The target is an HTH domain-containing protein from an unclassified Haladaptatus.

Target sequence: MRDTTVSRVELFYRAHAPDVARVSQDLVIDRLDELDHAGAVRMEKHLWPNRIVLEDDHDESTTLALDSYVAFTQWAREHRVELAPYFHIHECHWFTGEDCTELVLPVMCLAAYDDRDHLVNVLPHTADGRHVSVVEFVASLEANAGRTTPPAV

Starting minibinder: SYDEEEALRLIEELVAALRKTADSPSIELSPEAVKIAEKIHVHFKKLSPEAKNRVRKRAALEFEKNGLSKYLATGNDYDENGELTPLRRAFEN

This is the structural model for those sequences.
């Protein structure tokens, strides 16, 4: 059995999520903050927009989100999982008549990295038709933190 | 209050309805789930801000407990007509 050790997580989340989803975001952020303070993982948080119009000029945070999305799709392909329906592309039409392409982002996304900074998990995703959630993964990080302390003995 | 108790009861019904379709990769609500979500909104909108927060928290926890968080994960807040989806509207002011 191969065990993957998570050293760092990045949490991407929307600033203005619907109220029920915001409760879920806050609970996840609080749990990850506790893990970070305990030294179990290092957590970085990034706000991201609800959607990205691919044809626009992008600020720094939107560029980070888009670059991350590219890395996430590569990871998903390699692991034979789907980022749909949480990330999805749809075609749009400006009121000026021009075509556009929007990437719609999930309410939140967790990217997990090992101690060599390799991307080892992206959540949420669909594996074999089943939703694999951010909350489920955070629970696994909490379980590992309890099991590995103190590991030096 | 009656409305808070009824909203909480309807959350249980919503969870039961969502569990029937949870194994599908689709995040669309069944007609049954849509109707329950609409009933929740009727009671939810009458609640004080404090009661609304309690009901929202209970709903979020029940969804997580029952493996239903996929229904909250998507960024699709609006349908093809530009209206909030029934699930989003159920717990909105």
């Amino acid at each position: 059995m191969r065990d993957t050790t998570v050293s760092r997580v990045e949490l991407f989340y929307r600033a203005h999520a619907p109220d029920v989803a915001r409760v879920s975001q806050d609970l996840v952020i609080d749990r990850l903050d506790e893990l970070d303070h305990a030294g179990a993982v290092r957590m970085e948080k990034h706000l991201w927009p609800n959607r990205i119009v691919l044809e626009d000029d992008h600020d720094e945070s939107t560029t980070l989100a888009l670059d991350s999305y590219v890395a996430f799709t590569q990871w998903a392909r390699e692991h034979r999982v789907e980022l749909a329906p949480y990330f999805h592309i749809h075609e749009c039409h400006w009121f000026t008549g021009e075509d556009c392409t929007e990437l719609v982002l999930p309410v939140m996304c967790l990217a997990a990295y090992d101690d060599r900074d390799h991307l080892v998990n992206v959540l949420p995703h669909t594996a074999d038709g089943r939703h694999v959630s951010v909350v489920e993964f955070v629970a696994s990080l909490e379980a590992n933190a309890g099991r590995t302390t103190p590991p030096a003995v | 209050s009656y409305d808070e108790e009824e909203a909480l009861r309807l959350i249980e019904e919503l969870v039961a309805a969502l569990r029937k379709t949870a194994d599908s990769p689709s995040i669309e609500l069944s007609p049954e789930a849509v109707k329950i979500a609409e009933k929740i909104h009727v009671h939810f909108k009458k609640l004080s801000p404090e009661a609304k927060n309690r009901v929202r928290k209970r709903a979020a926890l029940e969804f997580e407990k029952n493996g239903l968080s996929k229904y909250l994960a998507t960024g699709n807040d609006y349908d093809e007509n530009g209206e909030l989806t029934p699930l989003r509207r159920a717990f909105e002011n």

All structures and binding effects described here are computed, not measured.

## Round 1: N53E

Binder residue N53, in helix 3, has no stable contact with the target. N53E is predicted to strengthen binding and is carried forward. The glutamate forms a salt bridge with target R22, which probably outweighs a lost hydrogen bond between binder E92 and target D19.

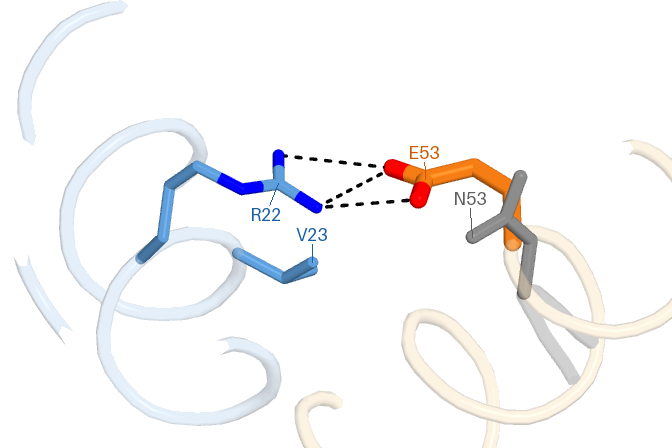
N53E beside target R22 and V23, with the old side chain gray, the new one orange and target residues blue. Here and below, any dashes link polar atoms that lie close in one sampled model; the discussion ignores those that don't recur across predictions.

## Round 2: E64K

E64K reverses the charge of a helix 3 residue that pairs with target R31 and rests against V135. The variant is predicted to bind far more weakly than the best design so far and is dropped. No reliable bound arrangement emerges, plausibly because lysine turns attraction to the arginine into repulsion.

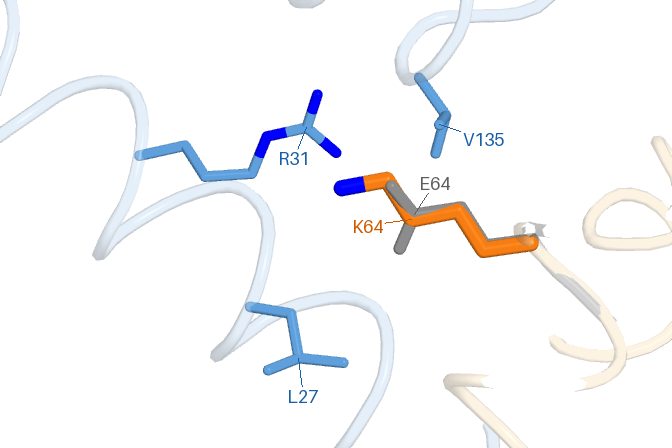
E64K overlaid on the earlier pose, with target L27, R31 and V135.

## Round 3: G75Y

G75Y puts a ring on a loop glycine that grazes target R14 and V104 through V107. It underperforms badly in silico and is discarded. The binder cannot be placed with confidence, suggesting that this loop lies too close to the target to fit a bulky side chain.

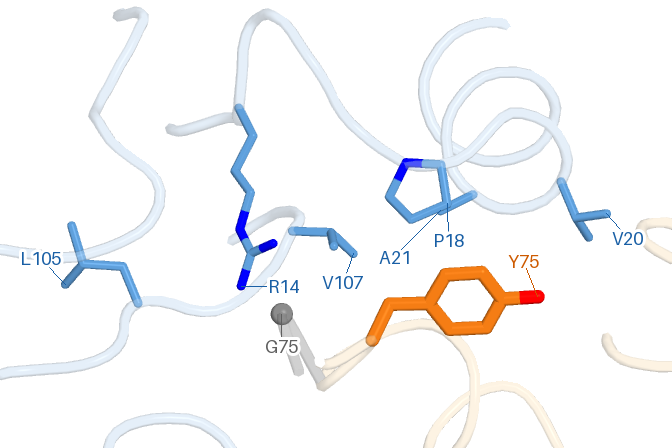
G75Y among target R14, P18, L105 and V107.

## Round 4: A60P/L72Y/E92L

Before these edits, binder A60 touches target V23, L72 touches target V20, and E92 sits near the similarly charged target D19. Predicted affinity hardly changes, so none is kept. P60 adds contact with target V20 and Y72 with target A21, but E53 loses its salt bridge. Gains and losses may cancel.

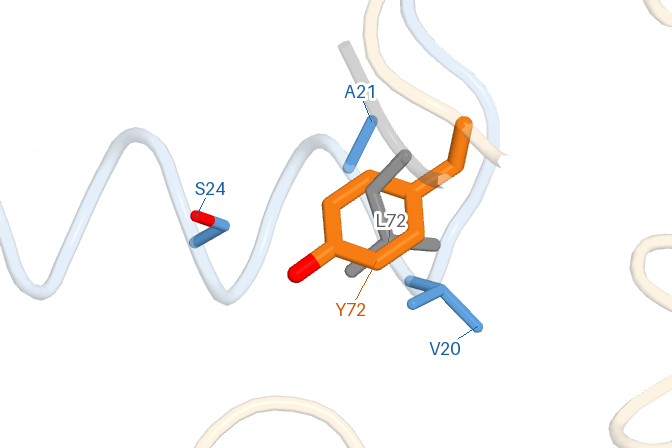
L72Y beside target V20, A21 and S24.

## Round 5: R88F

R88F replaces a helix 5 arginine lying against target P18. The edit is expected to enhance affinity greatly and joins N53E in the best design so far. Phenylalanine covers target P18, V20 and A21, a nonpolar patch that likely suits a ring better than a charge. Binder L84 also meets target P18, and E92 regains its hydrogen bond to the backbone of target D19.

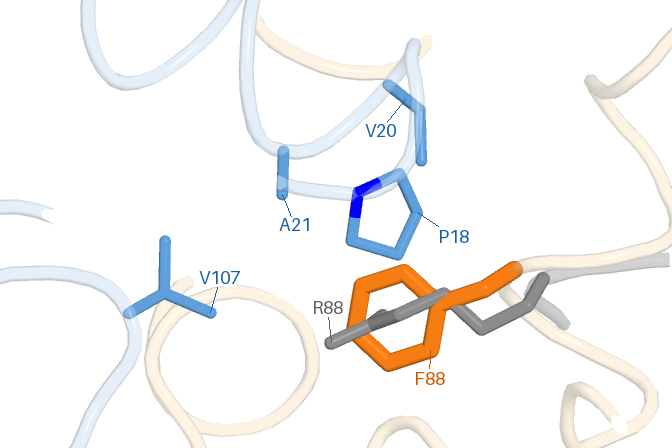
R88F with target P18, V20, A21 and V107.

## Round 6: D23N

D23N neutralizes a loop residue that only brushes target G129. Predicted binding stays about level, and D23 remains. Asparagine makes the same glancing contact, so this charge seems to matter little.

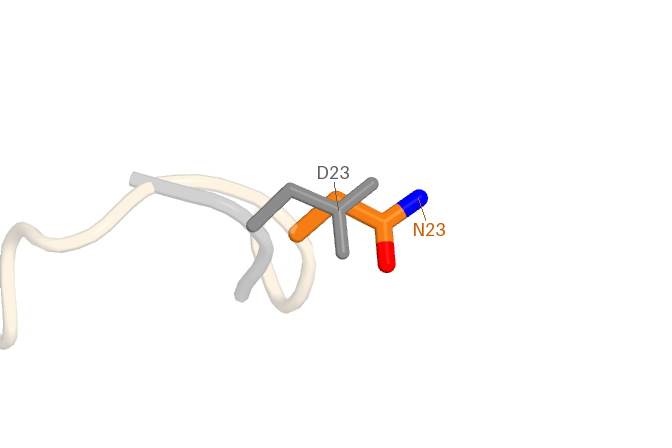
D23N, with no target residue near enough to draw.

## Round 7: K70R/L72V/E92M

In helix 4, K70 contacts target H131 and L72 contacts target V20, while loop residue E92 hydrogen-bonds to target D19. Editing all three is predicted to weaken binding sharply, and the set is rejected. R70 gains target Y86 but loses a backbone hydrogen bond, while V72 and M92 scarcely reach their partners. Any of these losses could contribute.

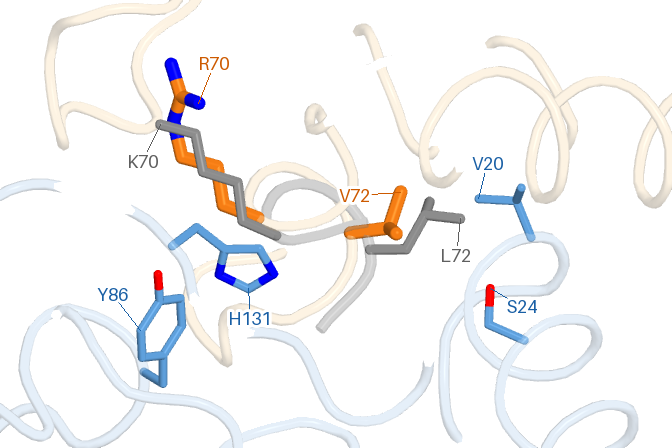
L72V and K70R with target V20, S24, Y86 and H131.

## Round 8: L84I

L84I reshapes a loop side chain resting on target P18. The variant performs about equally in silico and is not adopted. Isoleucine keeps that contact, apparently serving as well as leucine, although binder L72 slips off target V20.

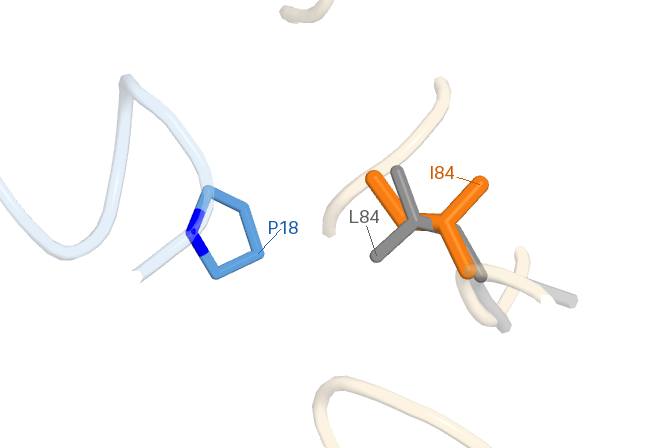
L84I next to target P18.

## Round 9: F91L

F91L removes a helix 5 ring that leans on target V20. Expected affinity is essentially unchanged, so F91 stays. Leucine reaches the same valine, suggesting that the contact needs a nonpolar group but not necessarily an aromatic one.

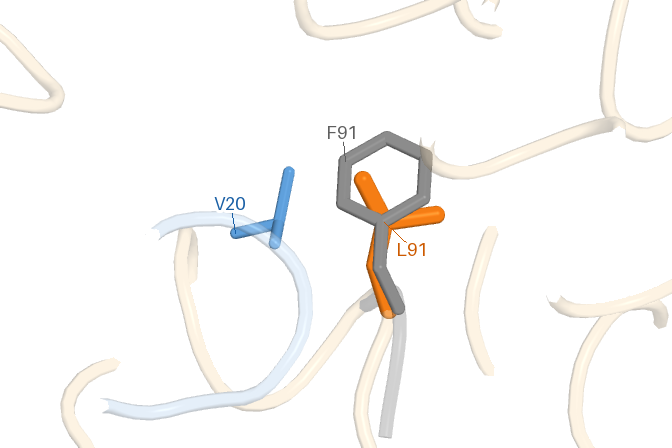
F91L next to target V20.

## Round 10: I27L/E53K/F91E

Binder I27, in a loop, touches target P85, E53 pairs with target R22, and F91 covers target V20. Together the edits are expected to reduce affinity severely and are dropped. No dependable complex is modelled. Lysine facing arginine and a charge on a nonpolar patch are both plausible causes, but their effects cannot be separated.

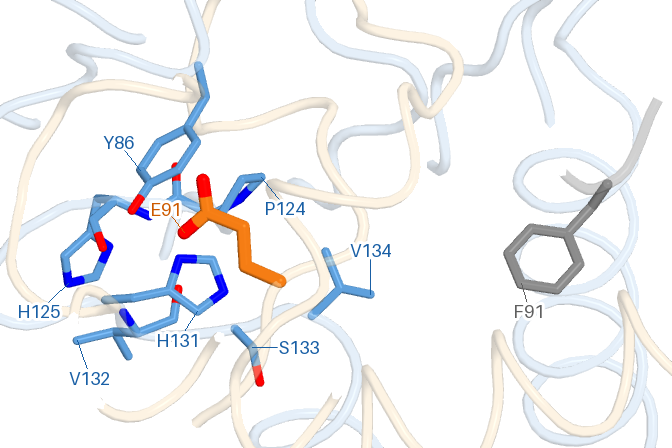
F91E overlaid on the earlier pose, with target Y86, P124, H131 and S133.

## Round 11: K70R/D77E/E92I

Loop residue D77 forms a salt bridge with target R14 and touches P18, while binder K70 and E92 engage target H131 and D19. This combination underperforms by a wide margin in silico and is set aside. E77 preserves both contacts, but positions 70 and 92 lose their hydrogen bonds. As in round 7, suspicion falls on those two without singling out either.

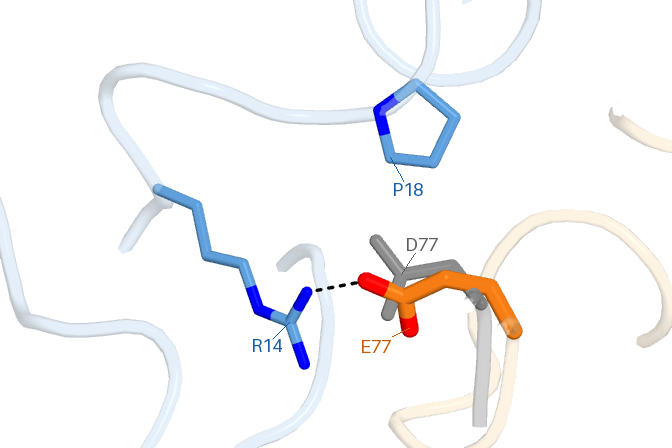
D77E with target R14 and P18.

## Round 12: R56H

R56, in helix 3, lies against target D19 and V23 and forms a salt bridge with the aspartate. With R56H, the design is predicted to bind much more weakly, so arginine stays. Histidine keeps the packing, but that salt bridge disappears, as does the one from binder E53. A shorter, mostly neutral side chain probably cannot sustain this cluster of charges.

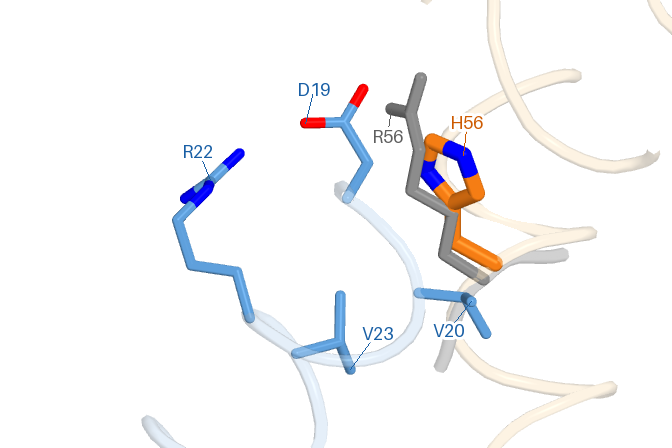
R56H with target D19, V20, R22 and V23.

## Round 13: G75V/F88W/E92R

Binder G75 skims the target around R14 and P106, F88 covers the nonpolar patch, and E92 bonds to target D19. The three edits are predicted to weaken binding greatly, and none survives. The model finds no convincing placement. Crowding at position 75 would echo round 3, though the larger ring or reversed charge could also be responsible.

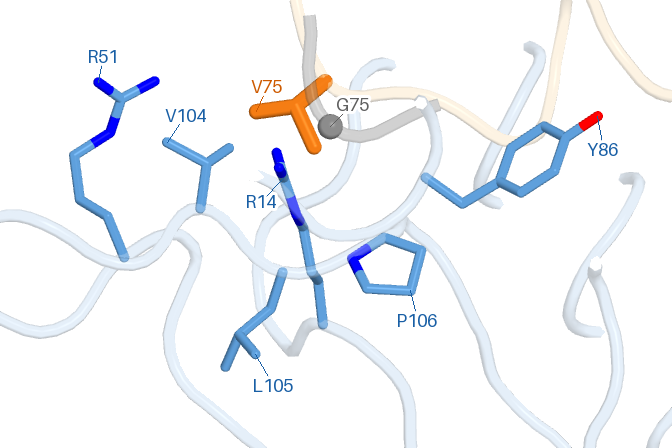
G75V among target R14, Y86, V104 and P106.

## Round 14: K70H/F88Y/F91M

Binder K70 contacts target H131, F88 covers target P18, V20 and A21, and F91 shares that valine. The variant outperforms the best design so far in silico and replaces it. H70 lies against both target Y86 and H131, while Y88 and M91 preserve the existing packing. Binder S24 and P25 gain backbone hydrogen bonds to target H131. A better fit around that histidine may explain the gain, but no single edit can be credited.

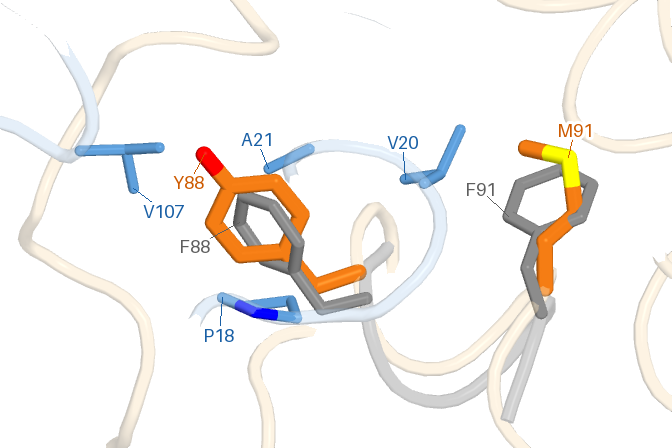
F88Y and F91M with target P18, V20, A21 and V107.

## Round 15: P25A/D77N/L84Y

In the binder's loops, P25 contacts target G129 and H131, D77 pairs with target R14, and L84 grazes target P18. These edits leave predicted binding much the same and are not retained. A25 keeps only its backbone hydrogen bond, and N77 and Y84 both settle against target P18, perhaps offsetting the lost salt bridge.

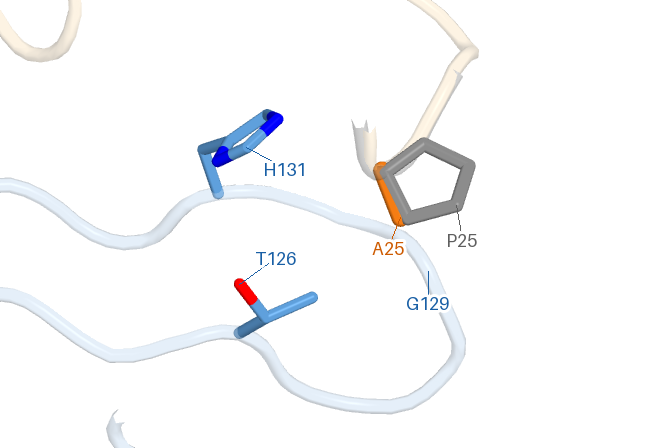
P25A with target T126, G129 and H131.

## Round 16: D23S/S69R/E92D

S69, in helix 4, hydrogen-bonds to target S133 and touches V135. Binder D23 brushes target G129, and E92 bonds to target D19. Changing all three is expected to reduce affinity steeply, and the variant is discarded. Its position on the target is uncertain. Arginine may be too large for the serine's site, or aspartate too short to replace glutamate.

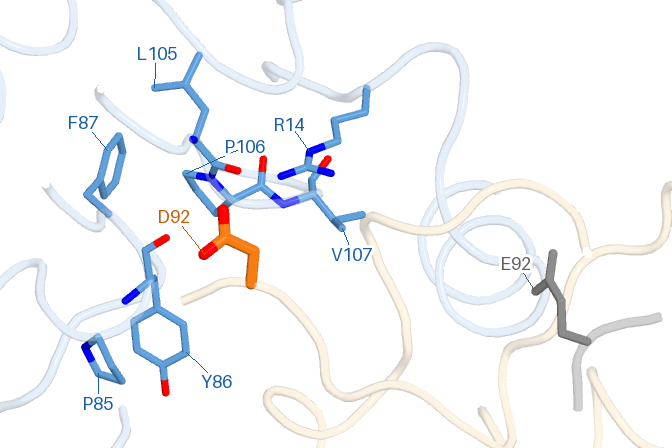
E92D overlaid on the earlier pose, with target R14, Y86 and V107.

## Round 17: E92W

E92W alone replaces the glutamate that touches target D19 and hydrogen-bonds to its backbone. The design is predicted to bind far more weakly, so E92 remains. Tryptophan leaves target D19 for P18, suggesting that the glutamate's contacts outweigh the nearby like charge. This fits round 4, where a variant carrying E92L was tolerated when the hydrogen bond was already absent.

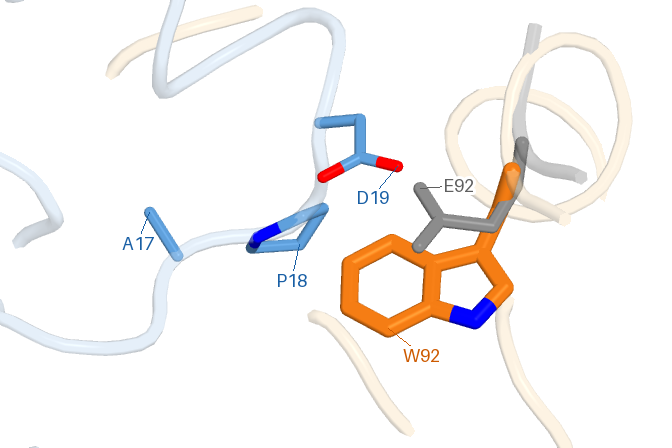
E92W with target A17, P18 and D19.

## Round 18: T74S

T74S trims a methyl group from a loop residue lightly touching target Y86 and V107. Predicted affinity holds steady, and the edit is not kept. Serine packs against target Y86 while binder G75 loses its backbone hydrogen bond to target R14, possibly an even trade.

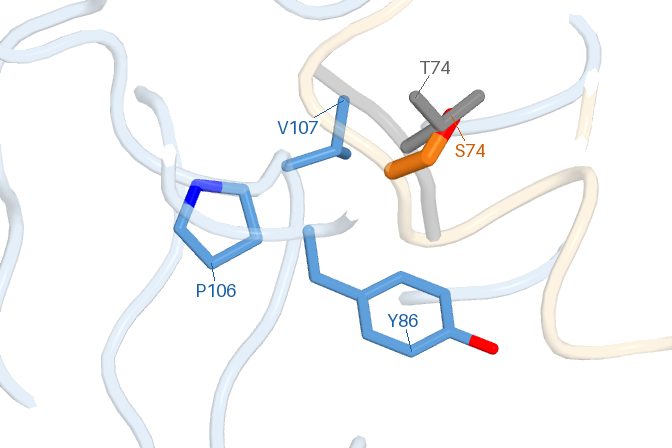
T74S with target Y86, P106 and V107.

## What the target favors

The best design overall comes from round 14. It carries N53E/K70H/R88Y/F91M and is predicted to bind far more tightly than the starting design, with a confidently modelled interface.

Final sequence: SYDEEEALRLIEELVAALRKTADSPSIELSPEAVKIAEKIHVHFKKLSPEAKERVRKRAALEFEKNGLSHYLATGNDYDENGELTPLYRAMEN

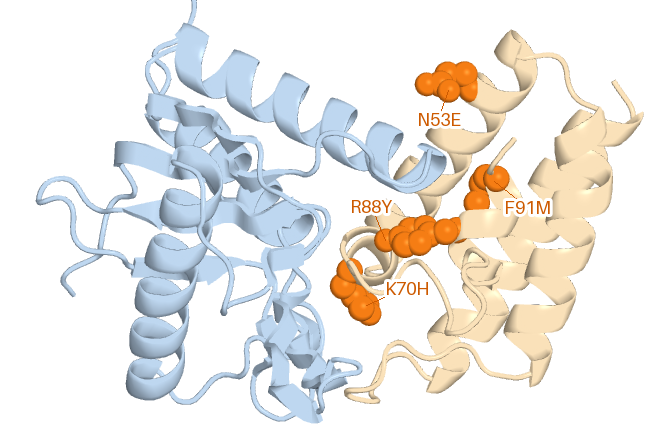
The final complex, with the target pale blue, the binder pale orange and side chains changed from the start as orange spheres.

The predictions favor covering target P18, V20 and A21 with phenylalanine or tyrosine at binder position 88, supported by nonpolar side chains at 72 and 91. Around this patch they favor complementary charges, with binder E53, R56 and E64 facing target R22, D19 and R31, respectively. They also favor glutamate at 92 to reach the backbone of target D19. Binder S69 and H70 appear to suit the surface around target H131 and S133, though that evidence comes only from combined edits.

Binder positions 23, 74 and 84 tolerate conservative changes with no predicted gain. The edits to avoid are those that add bulk at G75, reverse the charge of E64, remove the salt bridge from R56, or replace E92 once its hydrogen bond is in place.